# Designing a minibinder against a PD(D/E)XK endonuclease domain

Our target is a PD(D/E)XK endonuclease domain-containing protein.

Target sequence: MDINHRGCLAEYSFASECMKRGIEVSFPLLDSSTYDCIVDYKGKLLKIQVKSTGKVPQENRSTVHVTFHGHYPIDKVDYFAIYVDLYEGFFIFPNNGKQTAIRLSRGNVNSKYYNNYSFTDN

Starting binder: MSLKDFLKLFENFKGYKLKHLVLNPRVILKQYRKLKKEGKLDPEAEKKMKEFKKEFEKEKKEYKKKHGDIISAEELNKMGKKVLKKVFK

The structures here are all predictions, and every verdict on binding is drawn from them, with nothing measured.

## 1. Lys14Tyr

We begin with Lys14Tyr, which the model finds less likely to bind than the starting design. In the binder's first helix, Lys14 only grazes the target's Met1. With tyrosine there, the binder cannot be placed reliably, and so faint an original contact doesn't tell us why.

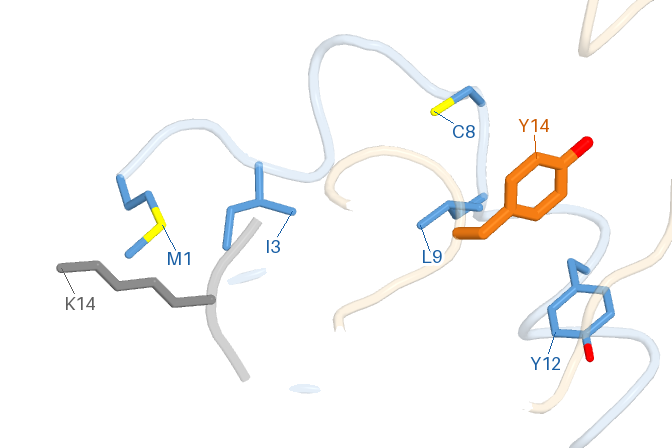
Lys14Tyr laid onto the earlier pose near target Met1, Leu9 and Tyr12, with the old side chain gray, the new one orange and target residues blue. Each close-up shows one of several predicted models, with close polar atoms joined by dashes; the text goes by what most predictions agree on, which may be fewer bonds.

## 2. Ile70Leu + Asn77Tyr

Next comes Ile70Leu + Asn77Tyr, and predicted binding becomes less likely. Ile70, in the binder's short strand, rests against target Pro28 and Ile38, while Asn77 in helix 4 has no regular partner. The new pose is uncertain. Isoleucine's branching favors strands and may matter here, but either substitution could be responsible.

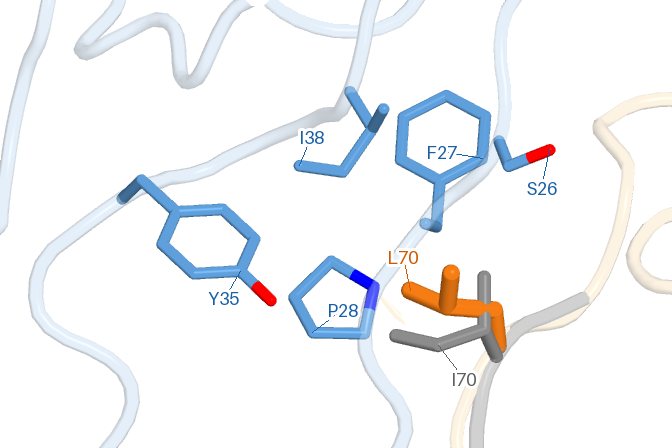
Ile70Leu beside target Phe27, Pro28 and Ile38.

## 3. Phe13Ser + Lys60Gln

With Phe13Ser + Lys60Gln, the model considers binding far less likely. Phe13 in helix 1 covers target Leu9, and Lys60 in helix 3 lies against target Leu29. Shorter, polar replacements could uncover both leucines, though we have no dependable pose to check.

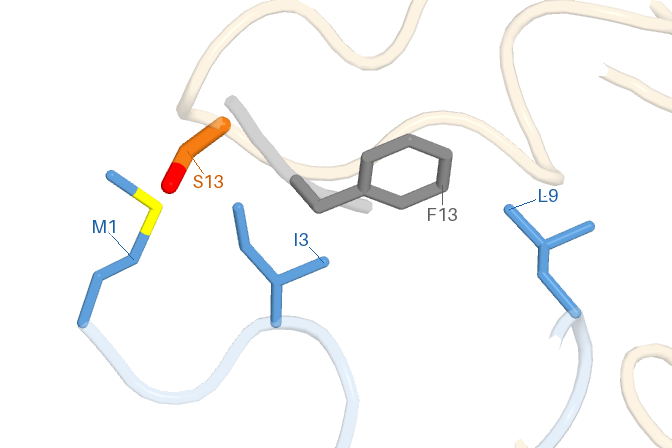
Phe13Ser laid onto the earlier pose near target Met1, Ile3 and Leu9.

## 4. Lys60Leu

Lys60Leu on its own is also less likely to bind, by the model. You might expect leucine to suit the target's Leu29, yet no clear pose emerges. Perhaps lysine offers something more: a long hydrocarbon stem for Leu29 and a positive tip near target Asp31.

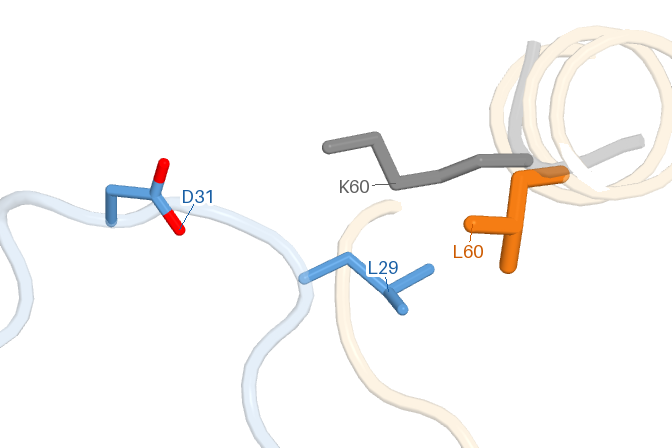
Lys60Leu beside target Leu29 and Asp31.

## 5. Lys14Tyr + His20Ile

Now take Lys14Tyr + His20Ile, which lowers the predicted chance of binding. His20, in the loop after helix 1, only brushes target Tyr12. The pose is again unresolved. Since Lys14Tyr already loses alone, all we learn is that isoleucine at 20 doesn't rescue it.

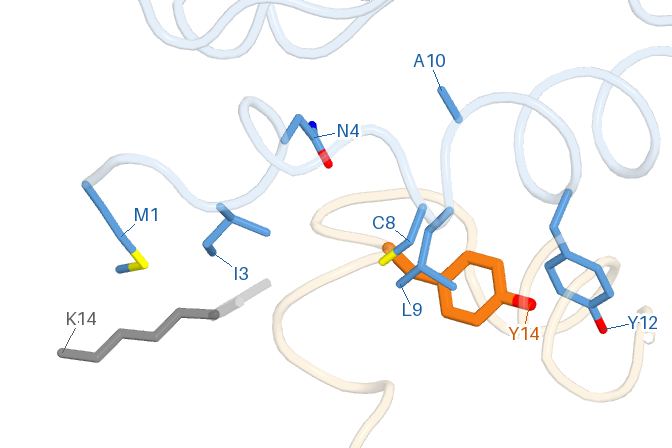
Lys14Tyr laid onto the earlier pose near target Met1, Cys8, Leu9 and Tyr12.

## 6. Gln31Arg

Gln31Arg leaves the design about as likely to bind, by the model. Neither side chain at this helix 2 position keeps hold of the target. Elsewhere, binder Leu21 meets target Tyr12, without an evident benefit. The starting design remains the running best.

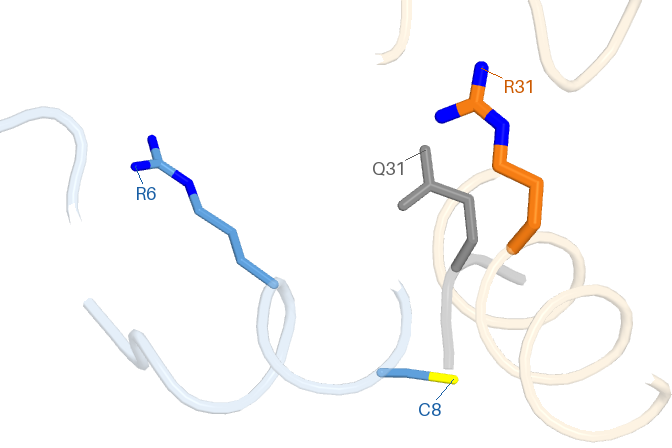
Gln31Arg near target Arg6 and Cys8.

## 7. Gly68Asn + Asp69Phe

For Gly68Asn + Asp69Phe, the model says binding is less likely. Both positions lie in the loop leading into the binder's strand. Gly68 skims target Leu29, while Asp69 makes a backbone hydrogen bond with it and leans on target Leu30. Losing glycine's flexibility or adding a bulky ring might disturb this turn, but the variant's placement is too uncertain to say.

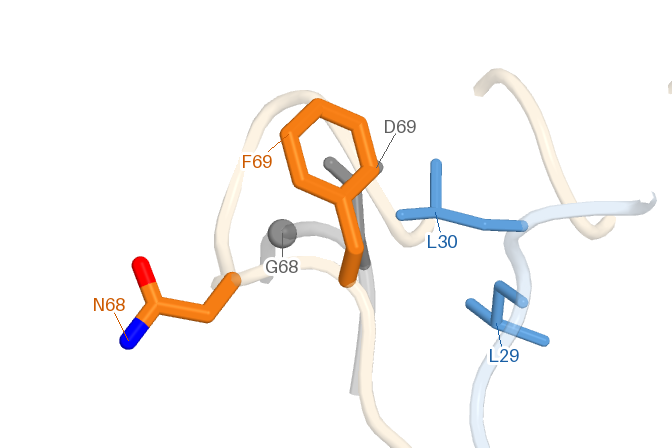
Gly68Asn + Asp69Phe beside target Leu29 and Leu30.

## 8. Ala73Ser

Ala73Ser adds just a hydroxyl, and the design is predicted to be less likely to bind. Ala73, in helix 4, nestles among target Met19, Val25 and Phe27, with a backbone hydrogen bond to Val25. Serine yields no trustworthy pose. A polar group probably sits poorly in this greasy spot.

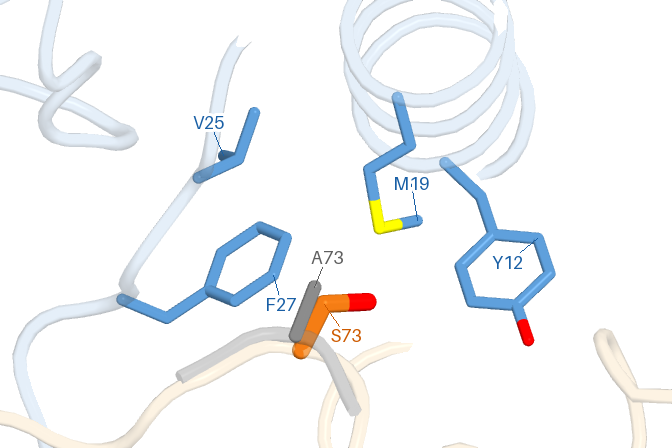
Ala73Ser among target Met19, Val25 and Phe27.

## 9. Lys60Met + Ile71Glu

The modelled likelihood of binding falls with Lys60Met + Ile71Glu. Both original residues touch target Leu29, and Ile71, in the strand, also contacts target Phe27 and pairs with its backbone. No firm pose survives. A charge on that hydrophobic patch is a plausible cost, but so is losing Lys60.

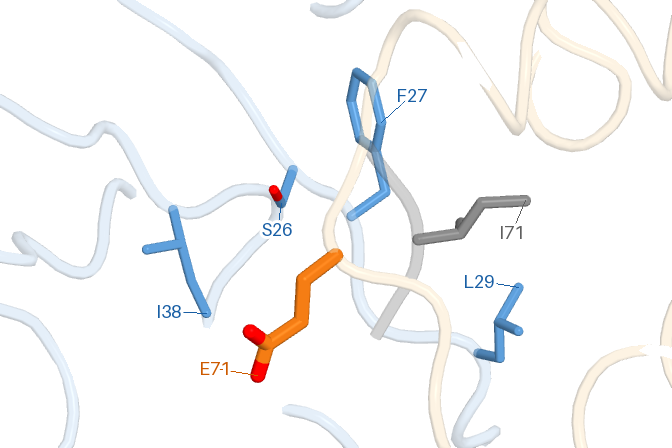
Ile71Glu laid onto the earlier pose near target Phe27 and Leu29.

## 10. Asp69Pro

Asp69Pro makes no real difference to the predicted chance of binding. Proline keeps both the backbone hydrogen bond to target Leu29 and the contact with Leu30, and binder Leu21 again reaches target Tyr12. So the acid at 69 seems dispensable. We still keep the starting design.

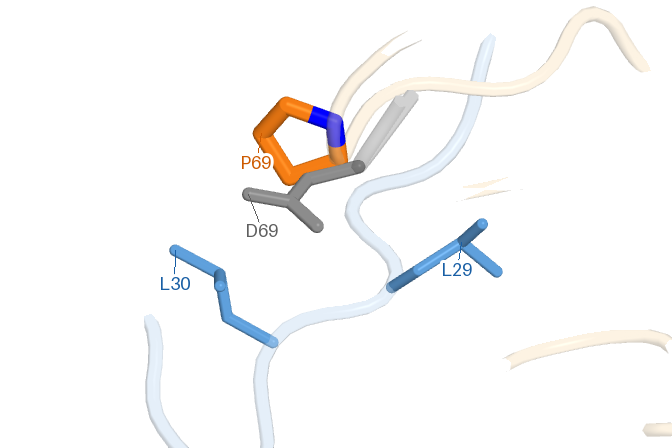
Asp69Pro beside target Leu29 and Leu30.

## 11. Lys17Ile

Lys17Ile is more likely to bind, by the model. In the loop after helix 1, lysine has no lasting contact, whereas isoleucine settles against Ser13 and Ser16 on the target's helix. A compact nonpolar side chain presumably covers these small residues better than a mobile, charged one. This becomes the running best.

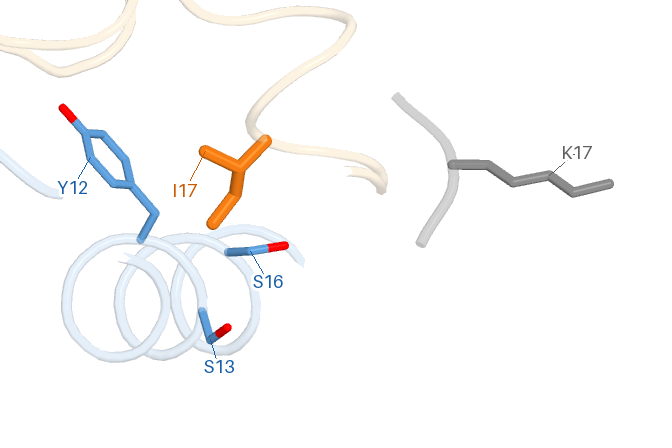
Lys17Ile near target Tyr12, Ser13 and Ser16, with the old binder laid onto the new pose.

## 12. Phe13Ser + Ile17Lys

Apply Phe13Ser + Ile17Lys, and binding is less likely in the prediction. Phe13 has been covering target Cys8 and Leu9, but serine merely grazes target Asp2. Lysine at 17 gives up both target serines, and the binder shifts. Removing nonpolar cover at both places probably explains the loss, so Phe13 and Ile17 stay.

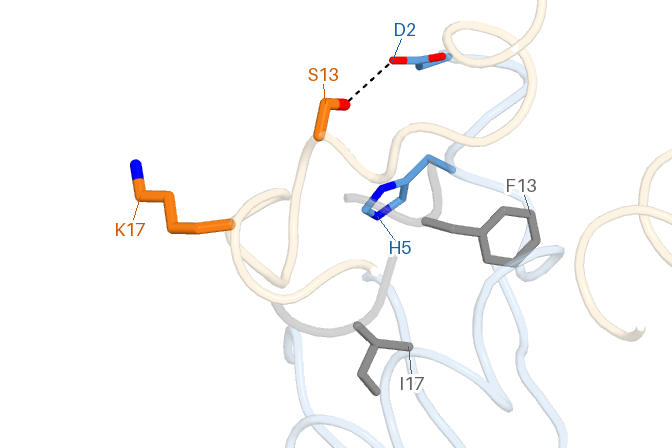
Phe13Ser + Ile17Lys with target Asp2 and His5, the old binder laid onto the new pose.

## 13. Leu18Phe + Arg26Gln

The model rates Leu18Phe + Arg26Gln more likely to bind. Arg26, in helix 2, forms a salt bridge with target Glu11 in the starting design, but in the running best it only brushes that region. Glutamine makes a hydrogen bond to the backbone of target Pro28. In the loop, Leu18 skims target Leu9 and Phe18 finds no stable partner, though binder Tyr16 gains target Leu9 and binder Leu21 gains target Ser16. We can't divide the credit, and both substitutions go forward.

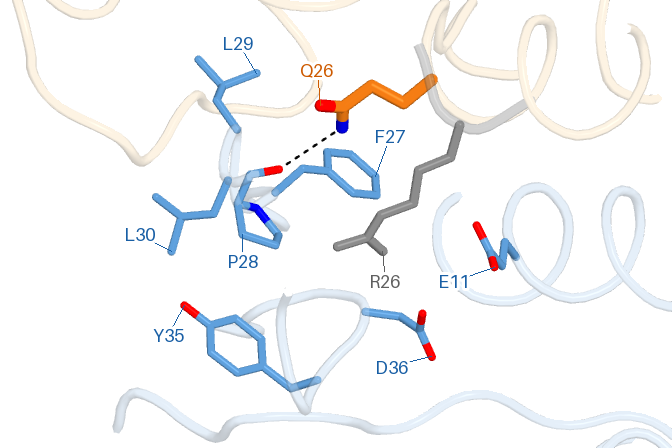
Arg26Gln near target Glu11, Pro28, Leu30 and Asp36.

## 14. Leu23Tyr + Glu38Lys

Leu23Tyr + Glu38Lys gives a design the model judges far more likely to bind. The direct contacts hardly explain it. Loop position 23 loses a light touch on target Tyr12, and position 38 in helix 2 goes from no steady contact to grazing target His5.

Look at the other binder residues, though. Phe18 now lies against target Ser16, with a backbone hydrogen bond to it. Tyr16 trades target Leu9 and Ser13 for Arg6, and Phe13 leaves target Cys8. The gain may come from this reseating, and the pair joins the running best.

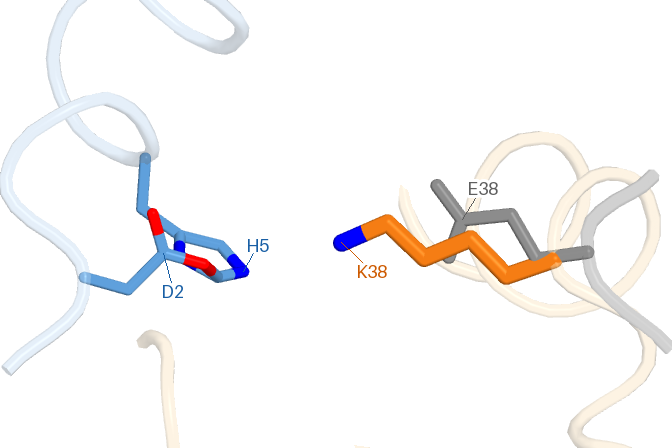
Glu38Lys near target Asp2 and His5, with the old binder laid onto the new pose.

## 15. Phe13Val + Gln31Met

With Phe13Val + Gln31Met, the predicted likelihood of binding rises. Valine lets go of target His5 but keeps Leu9. Position 31 now also touches Leu9, and methionine preserves that contact with a less polar side chain. Binder Lys30 comes to rest on target Glu11 and loses a hydrogen bond to the backbone of target Cys8. A better nonpolar fit around Leu9 is a reasonable guess, and we keep both.

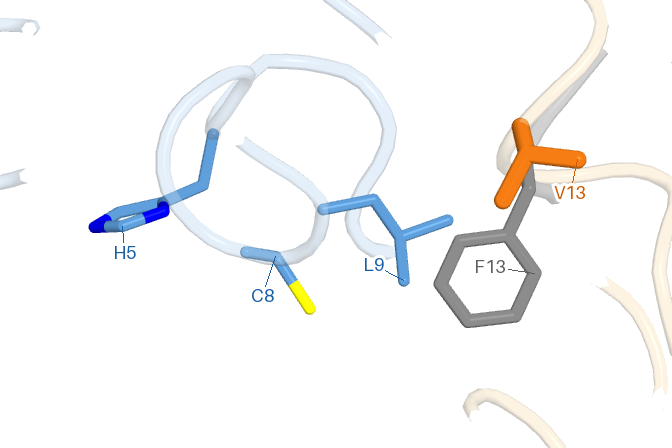
Phe13Val near target His5, Cys8 and Leu9.

## 16. Lys30Arg + Ile71Leu

Lys30Arg + Ile71Leu is far less likely to bind, according to the model. In helix 2, arginine keeps lysine's salt bridge to target Glu11 and its contact with Leu9. It stops lying against Glu11, but reaches target Cys8 and hydrogen-bonds to its backbone. Leu71 retains the strand pairing and target Leu29, and binder Asn12 and Met31 pick up target His5.

However, binder Ile70 loses target Pro28, and Ala73 no longer rests against target Val25. Loosening around the strand may outweigh the new contacts, whichever substitution causes it.

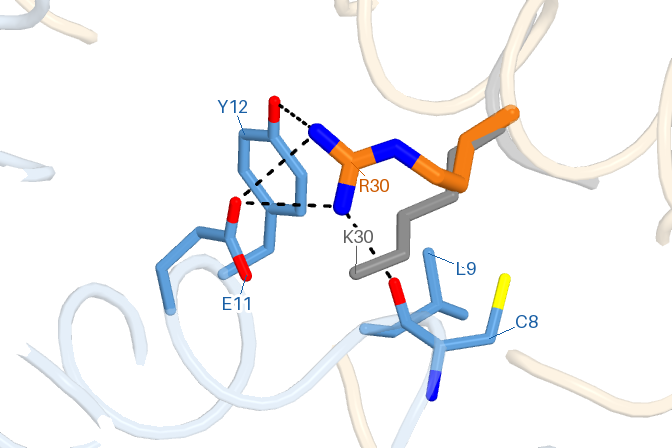
Lys30Arg near target Cys8, Leu9, Glu11 and Tyr12.

## 17. Val13Leu + Ile71Phe

Val13Leu + Ile71Phe sharply reduces the modelled chance of binding. Leu13 hardly reaches target Leu9, although Phe71 keeps isoleucine's contacts. Binder Lys64 and Leu76 gain links to target Leu29, and Lys30 bonds to the backbone of target Cys8. But helix 2 gives up Gln26's hydrogen bond to target Pro28, Lys30's packing against Glu11 and Met31's contact with Leu9. Either larger side chain might be nudging the binder out of position.

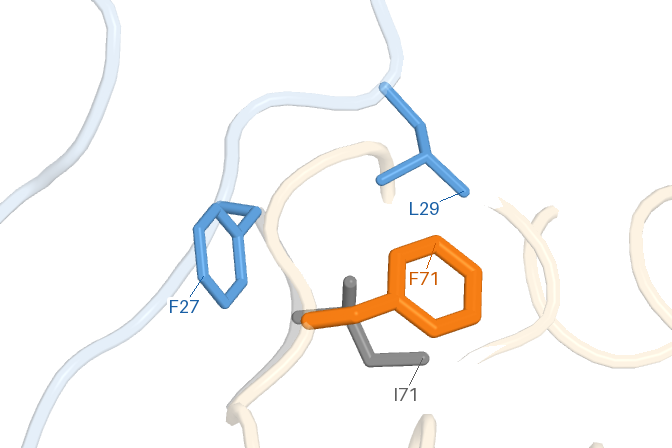
Ile71Phe beside target Phe27 and Leu29.

## What this target wants

The best overall is design 15, far more likely to bind than the start, by the model, and with a confidently predicted interface. It carries Phe13Val + Lys17Ile + Leu18Phe + Leu23Tyr + Arg26Gln + Gln31Met + Glu38Lys.

Final binder: MSLKDFLKLFENVKGYIFKHLVYNPQVILKMYRKLKKKGKLDPEAEKKMKEFKKEFEKEKKEYKKKHGDIISAEELNKMGKKVLKKVFK

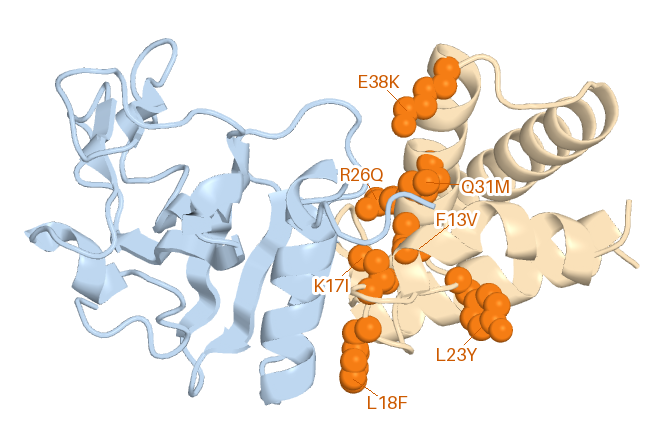
The final complex, with the target pale blue, the binder pale orange and side chains that differ from the start as orange spheres.

The predictions favor a binder that holds two neighboring surfaces. Along the target's strand and following loop, binder residues 69, 71 and 73 make backbone hydrogen bonds to Leu29, Phe27 and Val25. Keep branched isoleucines at 70 and 71, though neither was changed alone, and a small nonpolar alanine at 73. Binder Lys60, Tyr63 and Lys64 surround target Leu29, with Lys60 also forming a salt bridge to target Asp31. Position 69 accepts aspartate or proline.

On the target's helix, the model favors nonpolar cover: binder Val13 and Met31 on Leu9, Ile17 and Val27 on Tyr12, and Phe18 and Leu21 around Ser16 and Met19. Polar links complete it, with binder Gln26 bonding to target Tyr12 and the Pro28 backbone, and Lys30 pairing with target Glu11. Binder Tyr23 and Lys38 arrive together with a large predicted gain, for reasons that remain unclear.

The predictions argue against serine at binder position 73, tyrosine at 14, lysine at 17 and replacing Lys60. Serine at 13 and changes at 70 or 71 appear only in losing pairs, so treat them with caution. Even conservative swaps can cost contacts elsewhere, so check the whole interface each time.